Fitting a nanobody to the CadC ferredoxin

A surface that mixes hydrophobic side chains with acidic ones poses a chemical problem. A binder must shield the former from water while giving the latter hydrogen bonds or countercharges. The target here, which offered such a surface, was CadC, the putative ferredoxin component of the Rieske non-heme iron oxygenase CadABCD from Sphingomonadaceae. All structures and binding outcomes below were computed, and none was measured.

Target sequence: MSISADDAASWHPITRSELIPEGEIFAATFGDREIAVYNVSGTFYATSNICTHAFALLSDGWLEDCVVECPLHNARFDVRDGAALASPAEGSLQCYPVRVADGVVEVSF

Starting nanobody sequence: EVQLLESGGGLVQAGDSLRLSCAASGRTSNIRSMGWFRQAPGKEREFVAAIFISSGITYYADSVKGRFTISRDNAKNTVYLQMNSLKPEDTAIYYCAAGAVIRTRGGTRPIYLEYWGQGTQVTVSS

Residues are numbered sequentially along each chain, not by an antibody scheme. Initially, the nanobody's framework and all three binding loops, or CDRs, converged on the target's Phe55, while CDR3 also reached the target's Trp62, Pro71 and Leu72. Every edit was made in the nanobody, and each variant was compared with its parent, the best design up to that point.

Introducing F52L/Y59W/G107N/Y112F was predicted to lower binding. In the parent, Phe52 of CDR2 lay against the target's Ile50, Phe55, Ala56 and Leu57, nearby Tyr59 covered target Ile50 and Ala54, and Tyr112 of CDR3 met target Pro71 and Leu72. Reshaping these hydrophobic contacts together may have spoiled the fit, but the variant had no reliable placement to inspect.

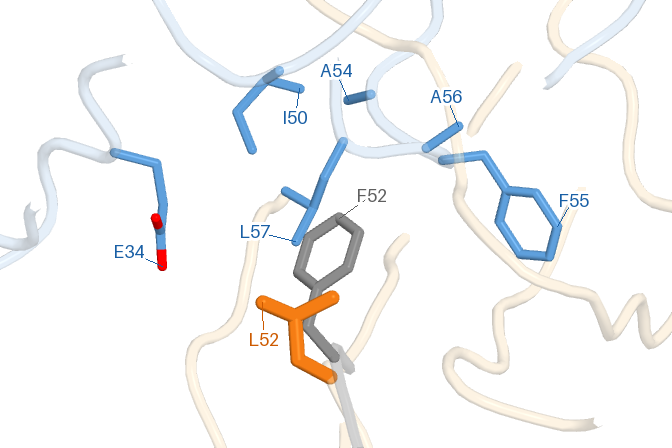
F52L near target Ile50, Phe55 and Leu57, with the variant overlaid on the parent's pose, the old side chain gray, the new one orange and the target blue. The close-ups each come from a single predicted structure, whose polar contacts are dashed; the text goes by what most predictions agree on, which may be fewer bonds.

With F52A/I57L/Y59W/Y112K, the predicted result was looser binding. Alanine removed the ring at position 52, lysine put a charge where tyrosine had met nonpolar residues, and leucine altered the side chain resting on target Thr29 and Glu34. Any of these could have contributed, as could the bulkier tryptophan, and the binding geometry remained uncertain.

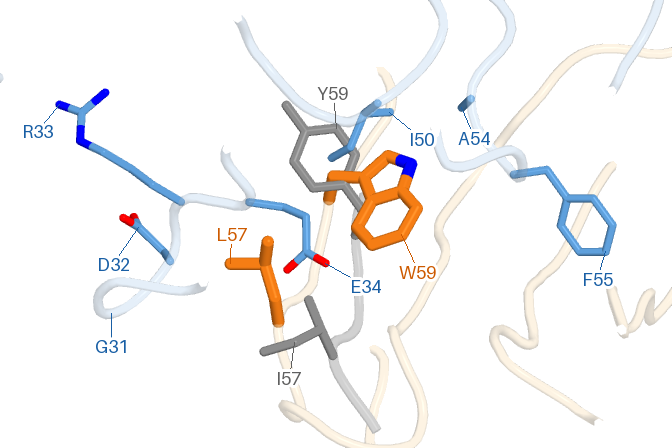
I57L and Y59W near target Arg33, Glu34, Ile50 and Ala54.

Relative to the parent, G35M gave a binder of about equal predicted strength. Like glycine, methionine at this CDR1 position only grazed target Phe55. The nanobody's Phe37 and Ala97 lost contact with that ring, while its Tyr59 reached it and its Ser55 gained a hydrogen bond to target Glu34. Gains and losses apparently balanced, and the parent was retained.

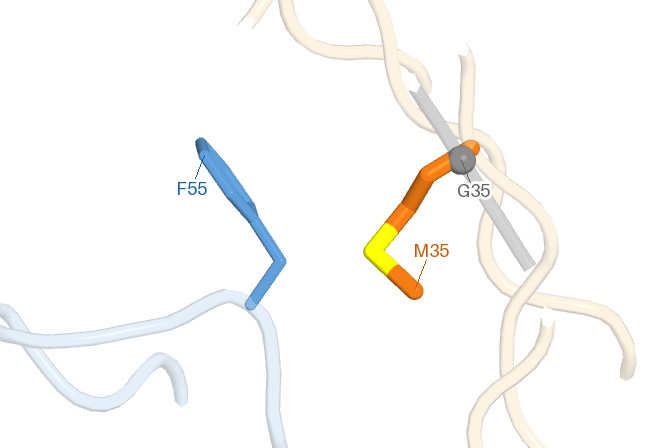
G35M beside target Phe55.

Introducing S33G/R103K/Y112F was expected to weaken binding, and it left the nanobody without a well-defined position. The parent's Ser33 and Arg103 had hydrogen-bonded to the target backbone at Phe55 and Asp60, respectively. Glycine has no hydroxyl and lysine has fewer hydrogen-bond donors than arginine, so these polar anchors may have suffered, although no edit was isolated.

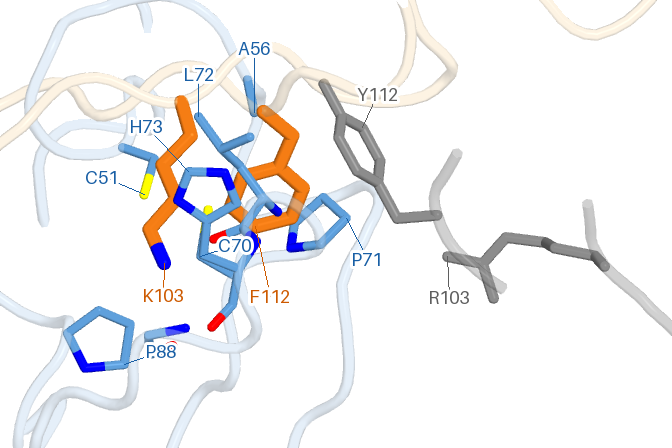
R103K and Y112F, overlaid on the parent's pose, with target Pro71, Leu72 and His73.

When T108G was introduced, the prediction was tighter binding, and this variant became the parent. The contacts did not explain the gain, since both threonine and glycine merely brushed target Trp62. Glycine permits backbone angles that a branched residue resists, so it may have let CDR3 settle more comfortably.

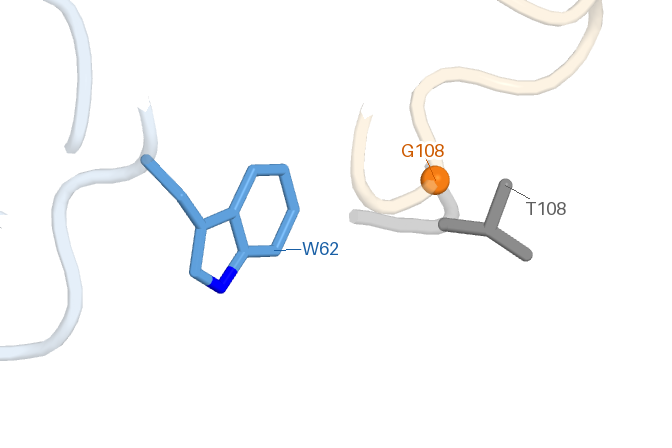
T108G beside target Trp62.

Compared with this new parent, Y112P made a poorer predicted binder. Tyrosine had rested against target Pro71, whereas the proline variant could not be placed with confidence. Proline both shortens the side chain and restricts the backbone, and this particular version of CDR3 apparently accommodated the change poorly.

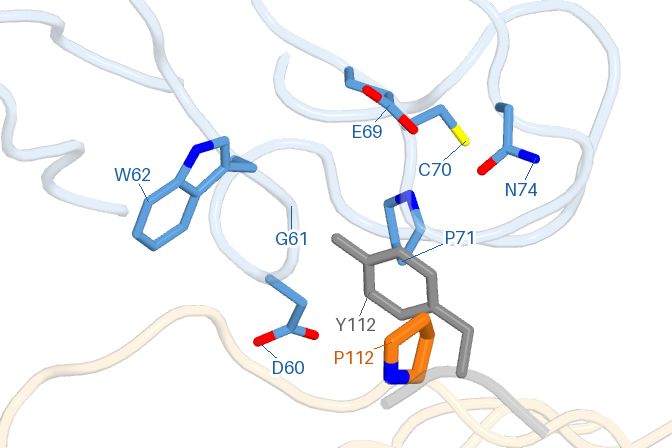
Y112P near target Glu69, Pro71 and Asn74.

Introducing F52I/G108W/R109M/Y112W was predicted to lower binding sharply. The parent's Arg109 had lain along target Trp62 and formed salt bridges with target Glu64 and Glu69. Methionine could imitate its hydrocarbon stem but not its charge. The variant also lost the ring at position 52 and gained two bulky tryptophans, and without a credible complex these effects could not be separated.

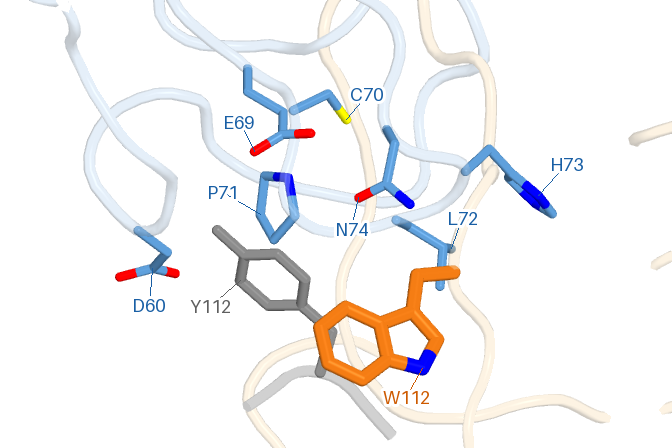
Y112W, overlaid on the parent's pose, near target Pro71, Leu72 and Asn74.

With A50Q/F52A/G99Y/E114H, the computed outcome was much looser binding and no dependable orientation. The nanobody's Ala50 and Phe52 had both pressed on target Phe55, while its Gly99 lay at the margin of that ring and its Glu114 skirted target Leu72 and His73. Adding a polar amide while removing an aromatic neighbor plausibly damaged the hydrophobic enclosure.

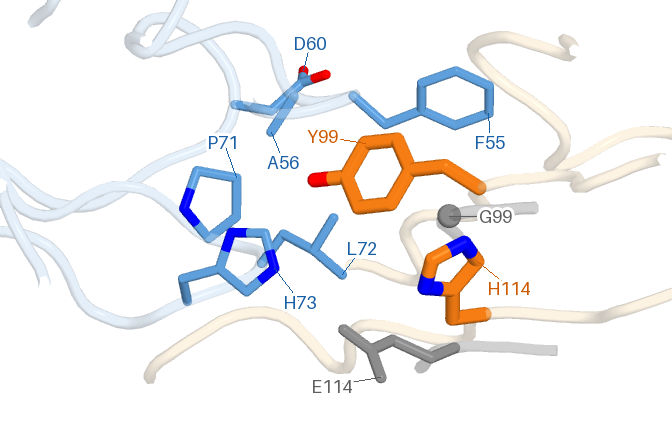
G99Y and E114H near target Phe55, Pro71, Leu72 and His73.

Relative to the parent, R32G/S33N/G108R/Y112D gave a far poorer predicted binder. Glycine could not keep the salt bridge from Arg32 to target Asp60, and asparagine changed the residue bonded to the backbone of target Phe55. Aspartate also brought negative charge toward an already acidic surface. These remained possible causes, since no trustworthy complex emerged.

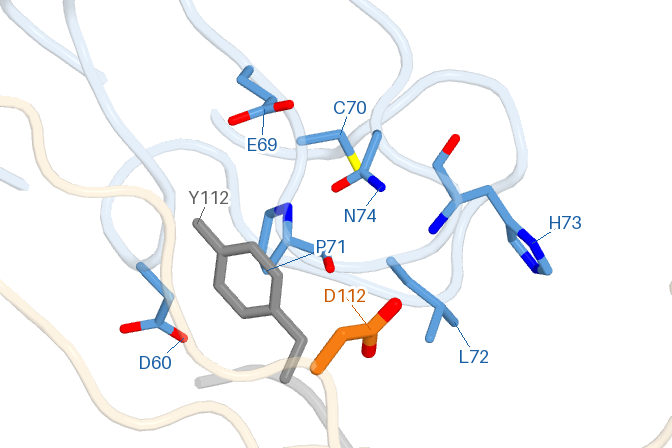
Y112D, overlaid on the parent's pose, near target Asp60, Glu69 and Pro71.

Introducing M34V/G35V/F52M was expected to reduce binding greatly, and the variant's placement was unresolved. The nanobody's Met34 and Gly35 had scarcely met target Phe55, but its Phe52 packed broadly across that region. Flexible methionine may have been an inadequate substitute for the flat ring, or the branched valines may have disturbed the nanobody's own packing.

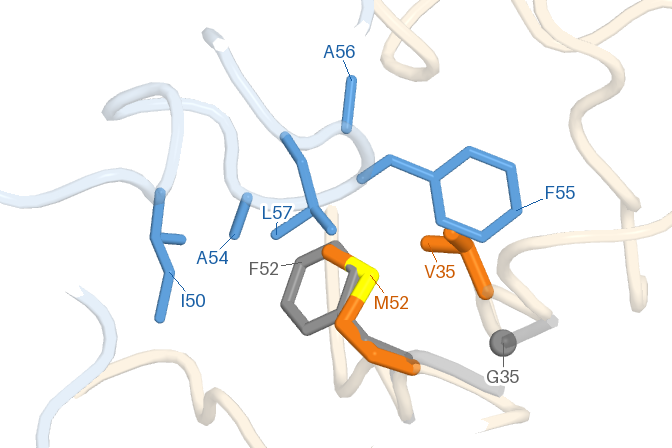
F52M and G35V, overlaid on the parent's pose, near target Ile50, Phe55 and Leu57.

When S33K/S55K/R103I was introduced, predicted binding became much looser. The parent's Ser33 fitted closely against target Phe55, and its Arg103 engaged both the backbone and the carboxylate of target Asp60. A long lysine could have crowded the first site, and isoleucine could not supply the polar bonds of the second, though no reliable geometry was available to check this. Adding lysines was evidently not enough to suit an acidic target.

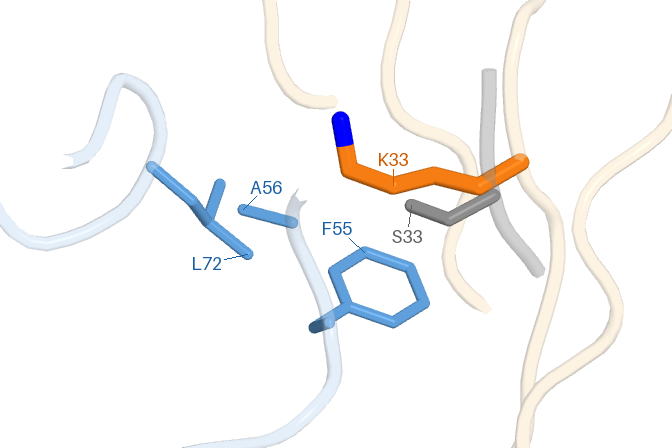
S33K near target Phe55, Ala56 and Leu72.

Against the parent, F52Y/R109K/Y112M yielded a roughly equivalent predicted binder and was not carried forward. Tyr52 kept target Ile50 and Leu57 but exchanged packing on Phe55 and Ala56 for a hydrogen bond to the Ala54 backbone. Met112 reached those vacated residues, as well as target Pro71 and Leu72. Lys109 retained target Trp62 and Glu69 but lost Glu64. One loop seemed to compensate for what the other had surrendered.

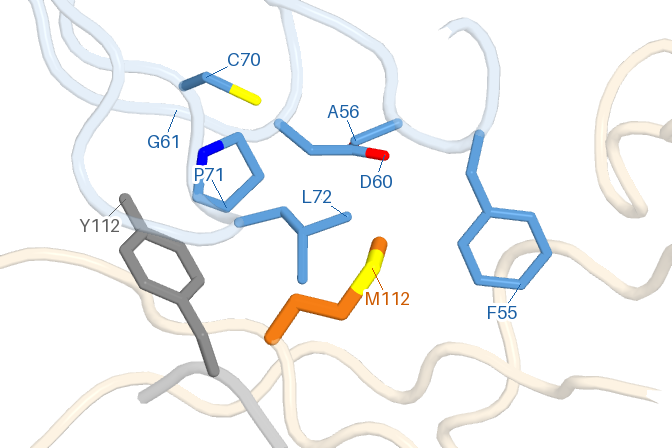
Y112M near target Phe55, Ala56, Pro71 and Leu72.

Introducing R32K/I57N/G99L was predicted to raise binding substantially, and this variant became the parent. The nanobody's Ile57 had only leaned on target Glu34, whereas Asn57 hydrogen-bonded to it and to the backbone of target Gly31. Leu99 filled space that glycine had left against target Phe55, Ala56 and Pro71. Lys32 still touched target Asp60, though without the salt bridge. The likely lesson was to meet the polar rim with an amide and the nonpolar center with hydrocarbon, but credit belonged to the set.

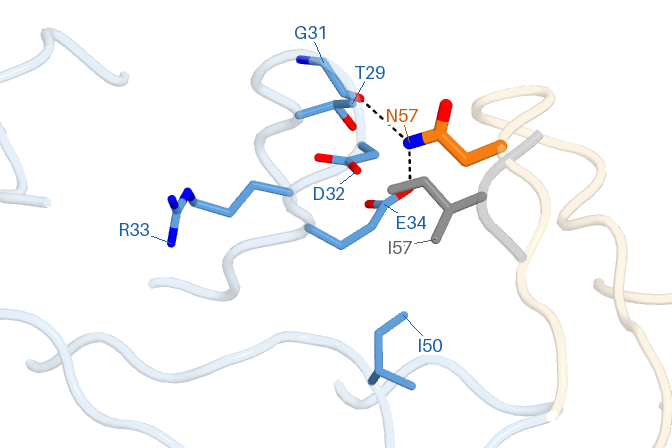
I57N near target Gly31, Asp32 and Glu34.

With I102R, predicted binding held about steady, and the parent stayed. Neither side chain at this CDR3 position made lasting contact with the target, although neighboring Arg103 lost a hydrogen bond to the backbone of target Gly61. A positive charge with no partner appeared to add little.

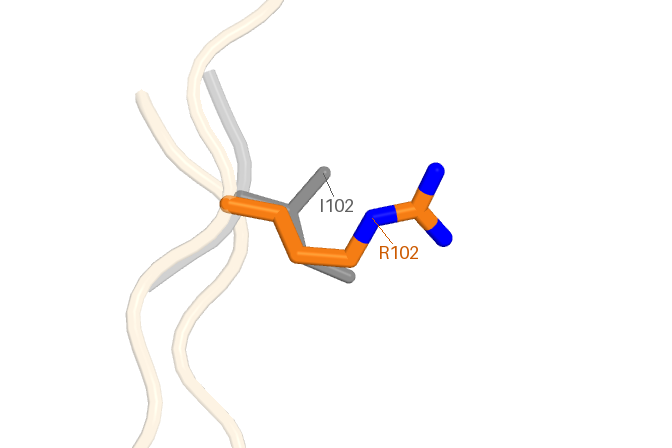
I102R, with no target residue near enough to be drawn.

Relative to the parent, K32H/F52Y/L99I/G107L made a much poorer predicted binder, with no convincing docked arrangement. Histidine, usually neutral, was a less obvious partner for target Asp60, and isoleucine moved the branch point of the side chain fitted against target Phe55, Ala56 and Pro71. Leucine also replaced a flexible glycine near target Trp62. Tyr52 had been tolerated in another combination, so it could not simply be blamed.

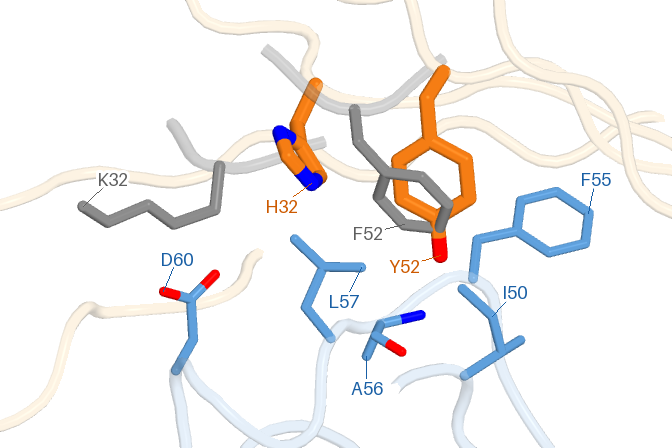
F52Y and K32H near target Ile50, Phe55, Leu57 and Asp60.

Introducing A97Y/G106R/G107T/Y112P was predicted to strengthen binding, and these edits were kept. In this parent, Tyr112 had lain against target Gly61, Glu69, Pro71 and Asn74, hydrogen-bonding to Glu69. Pro112 instead sat compactly on target Pro71 and Leu72. Tyr97 gave up alanine's contact with target Phe55, Arg106 found no steady partner, and Thr107 only skimmed target Trp62. Elsewhere, Lys32 formed a salt bridge with target Asp60, and Leu99 shifted from target Phe55 and Pro71 to Leu72. Because Y112P alone had lowered predicted binding in an earlier parent, its effect probably depended on the surrounding edits.

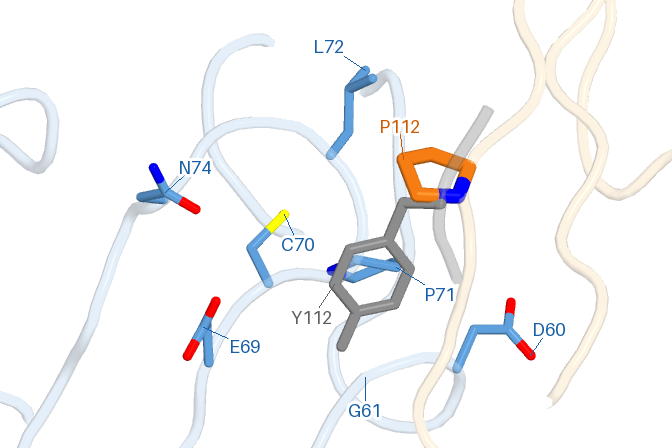
Y112P near target Glu69, Pro71 and Leu72.

This variant was the best overall. It carried R32K/I57N/A97Y/G99L/G106R/G107T/T108G/Y112P, had a confidently modelled interface, and was predicted to bind far better than the starting nanobody.

Final sequence: EVQLLESGGGLVQAGDSLRLSCAASGRTSNIKSMGWFRQAPGKEREFVAAIFISSGNTYYADSVKGRFTISRDNAKNTVYLQMNSLKPEDTAIYYCYALAVIRTRRTGRPIPLEYWGQGTQVTVSS

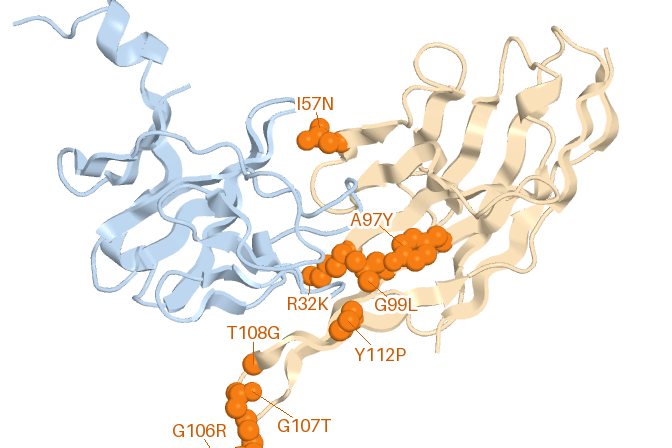
The final complex, with the target pale blue, the nanobody pale orange and side chains that differ from the start shown as orange spheres.

The predictions favored a hydrophobic center with well-placed polar partners around it. The nanobody's Phe37, Phe47 and Phe52 enclosed target Phe55, and its Phe52 and Tyr59 covered target Ile50 and Ala54. Its Leu99, Val101, Pro110 and Pro112 spread nonpolar surface over target Ala56, Pro71 and Leu72. At the rim, the favored residues were a small hydrogen-bond donor at nanobody position 33 for the target's Phe55 backbone, and serine at 55 with asparagine at 57 for target Glu34. Basic side chains suited nanobody positions 32, 103 and 109, where they met target Asp60, the backbone from Ser59 to Gly61, and Trp62 with Glu64, respectively. Glycine at 108 was the only edit shown to help on its own.

The predictions argued against combinations that removed the aromatic ring at nanobody position 52, replaced its Ser33, or stripped the charge from position 32, 103 or 109, although none of these changes was tested alone. Positive charge without a partner brought no clear gain, and proline at 112 was favored only in the context of the remodelled CDR3.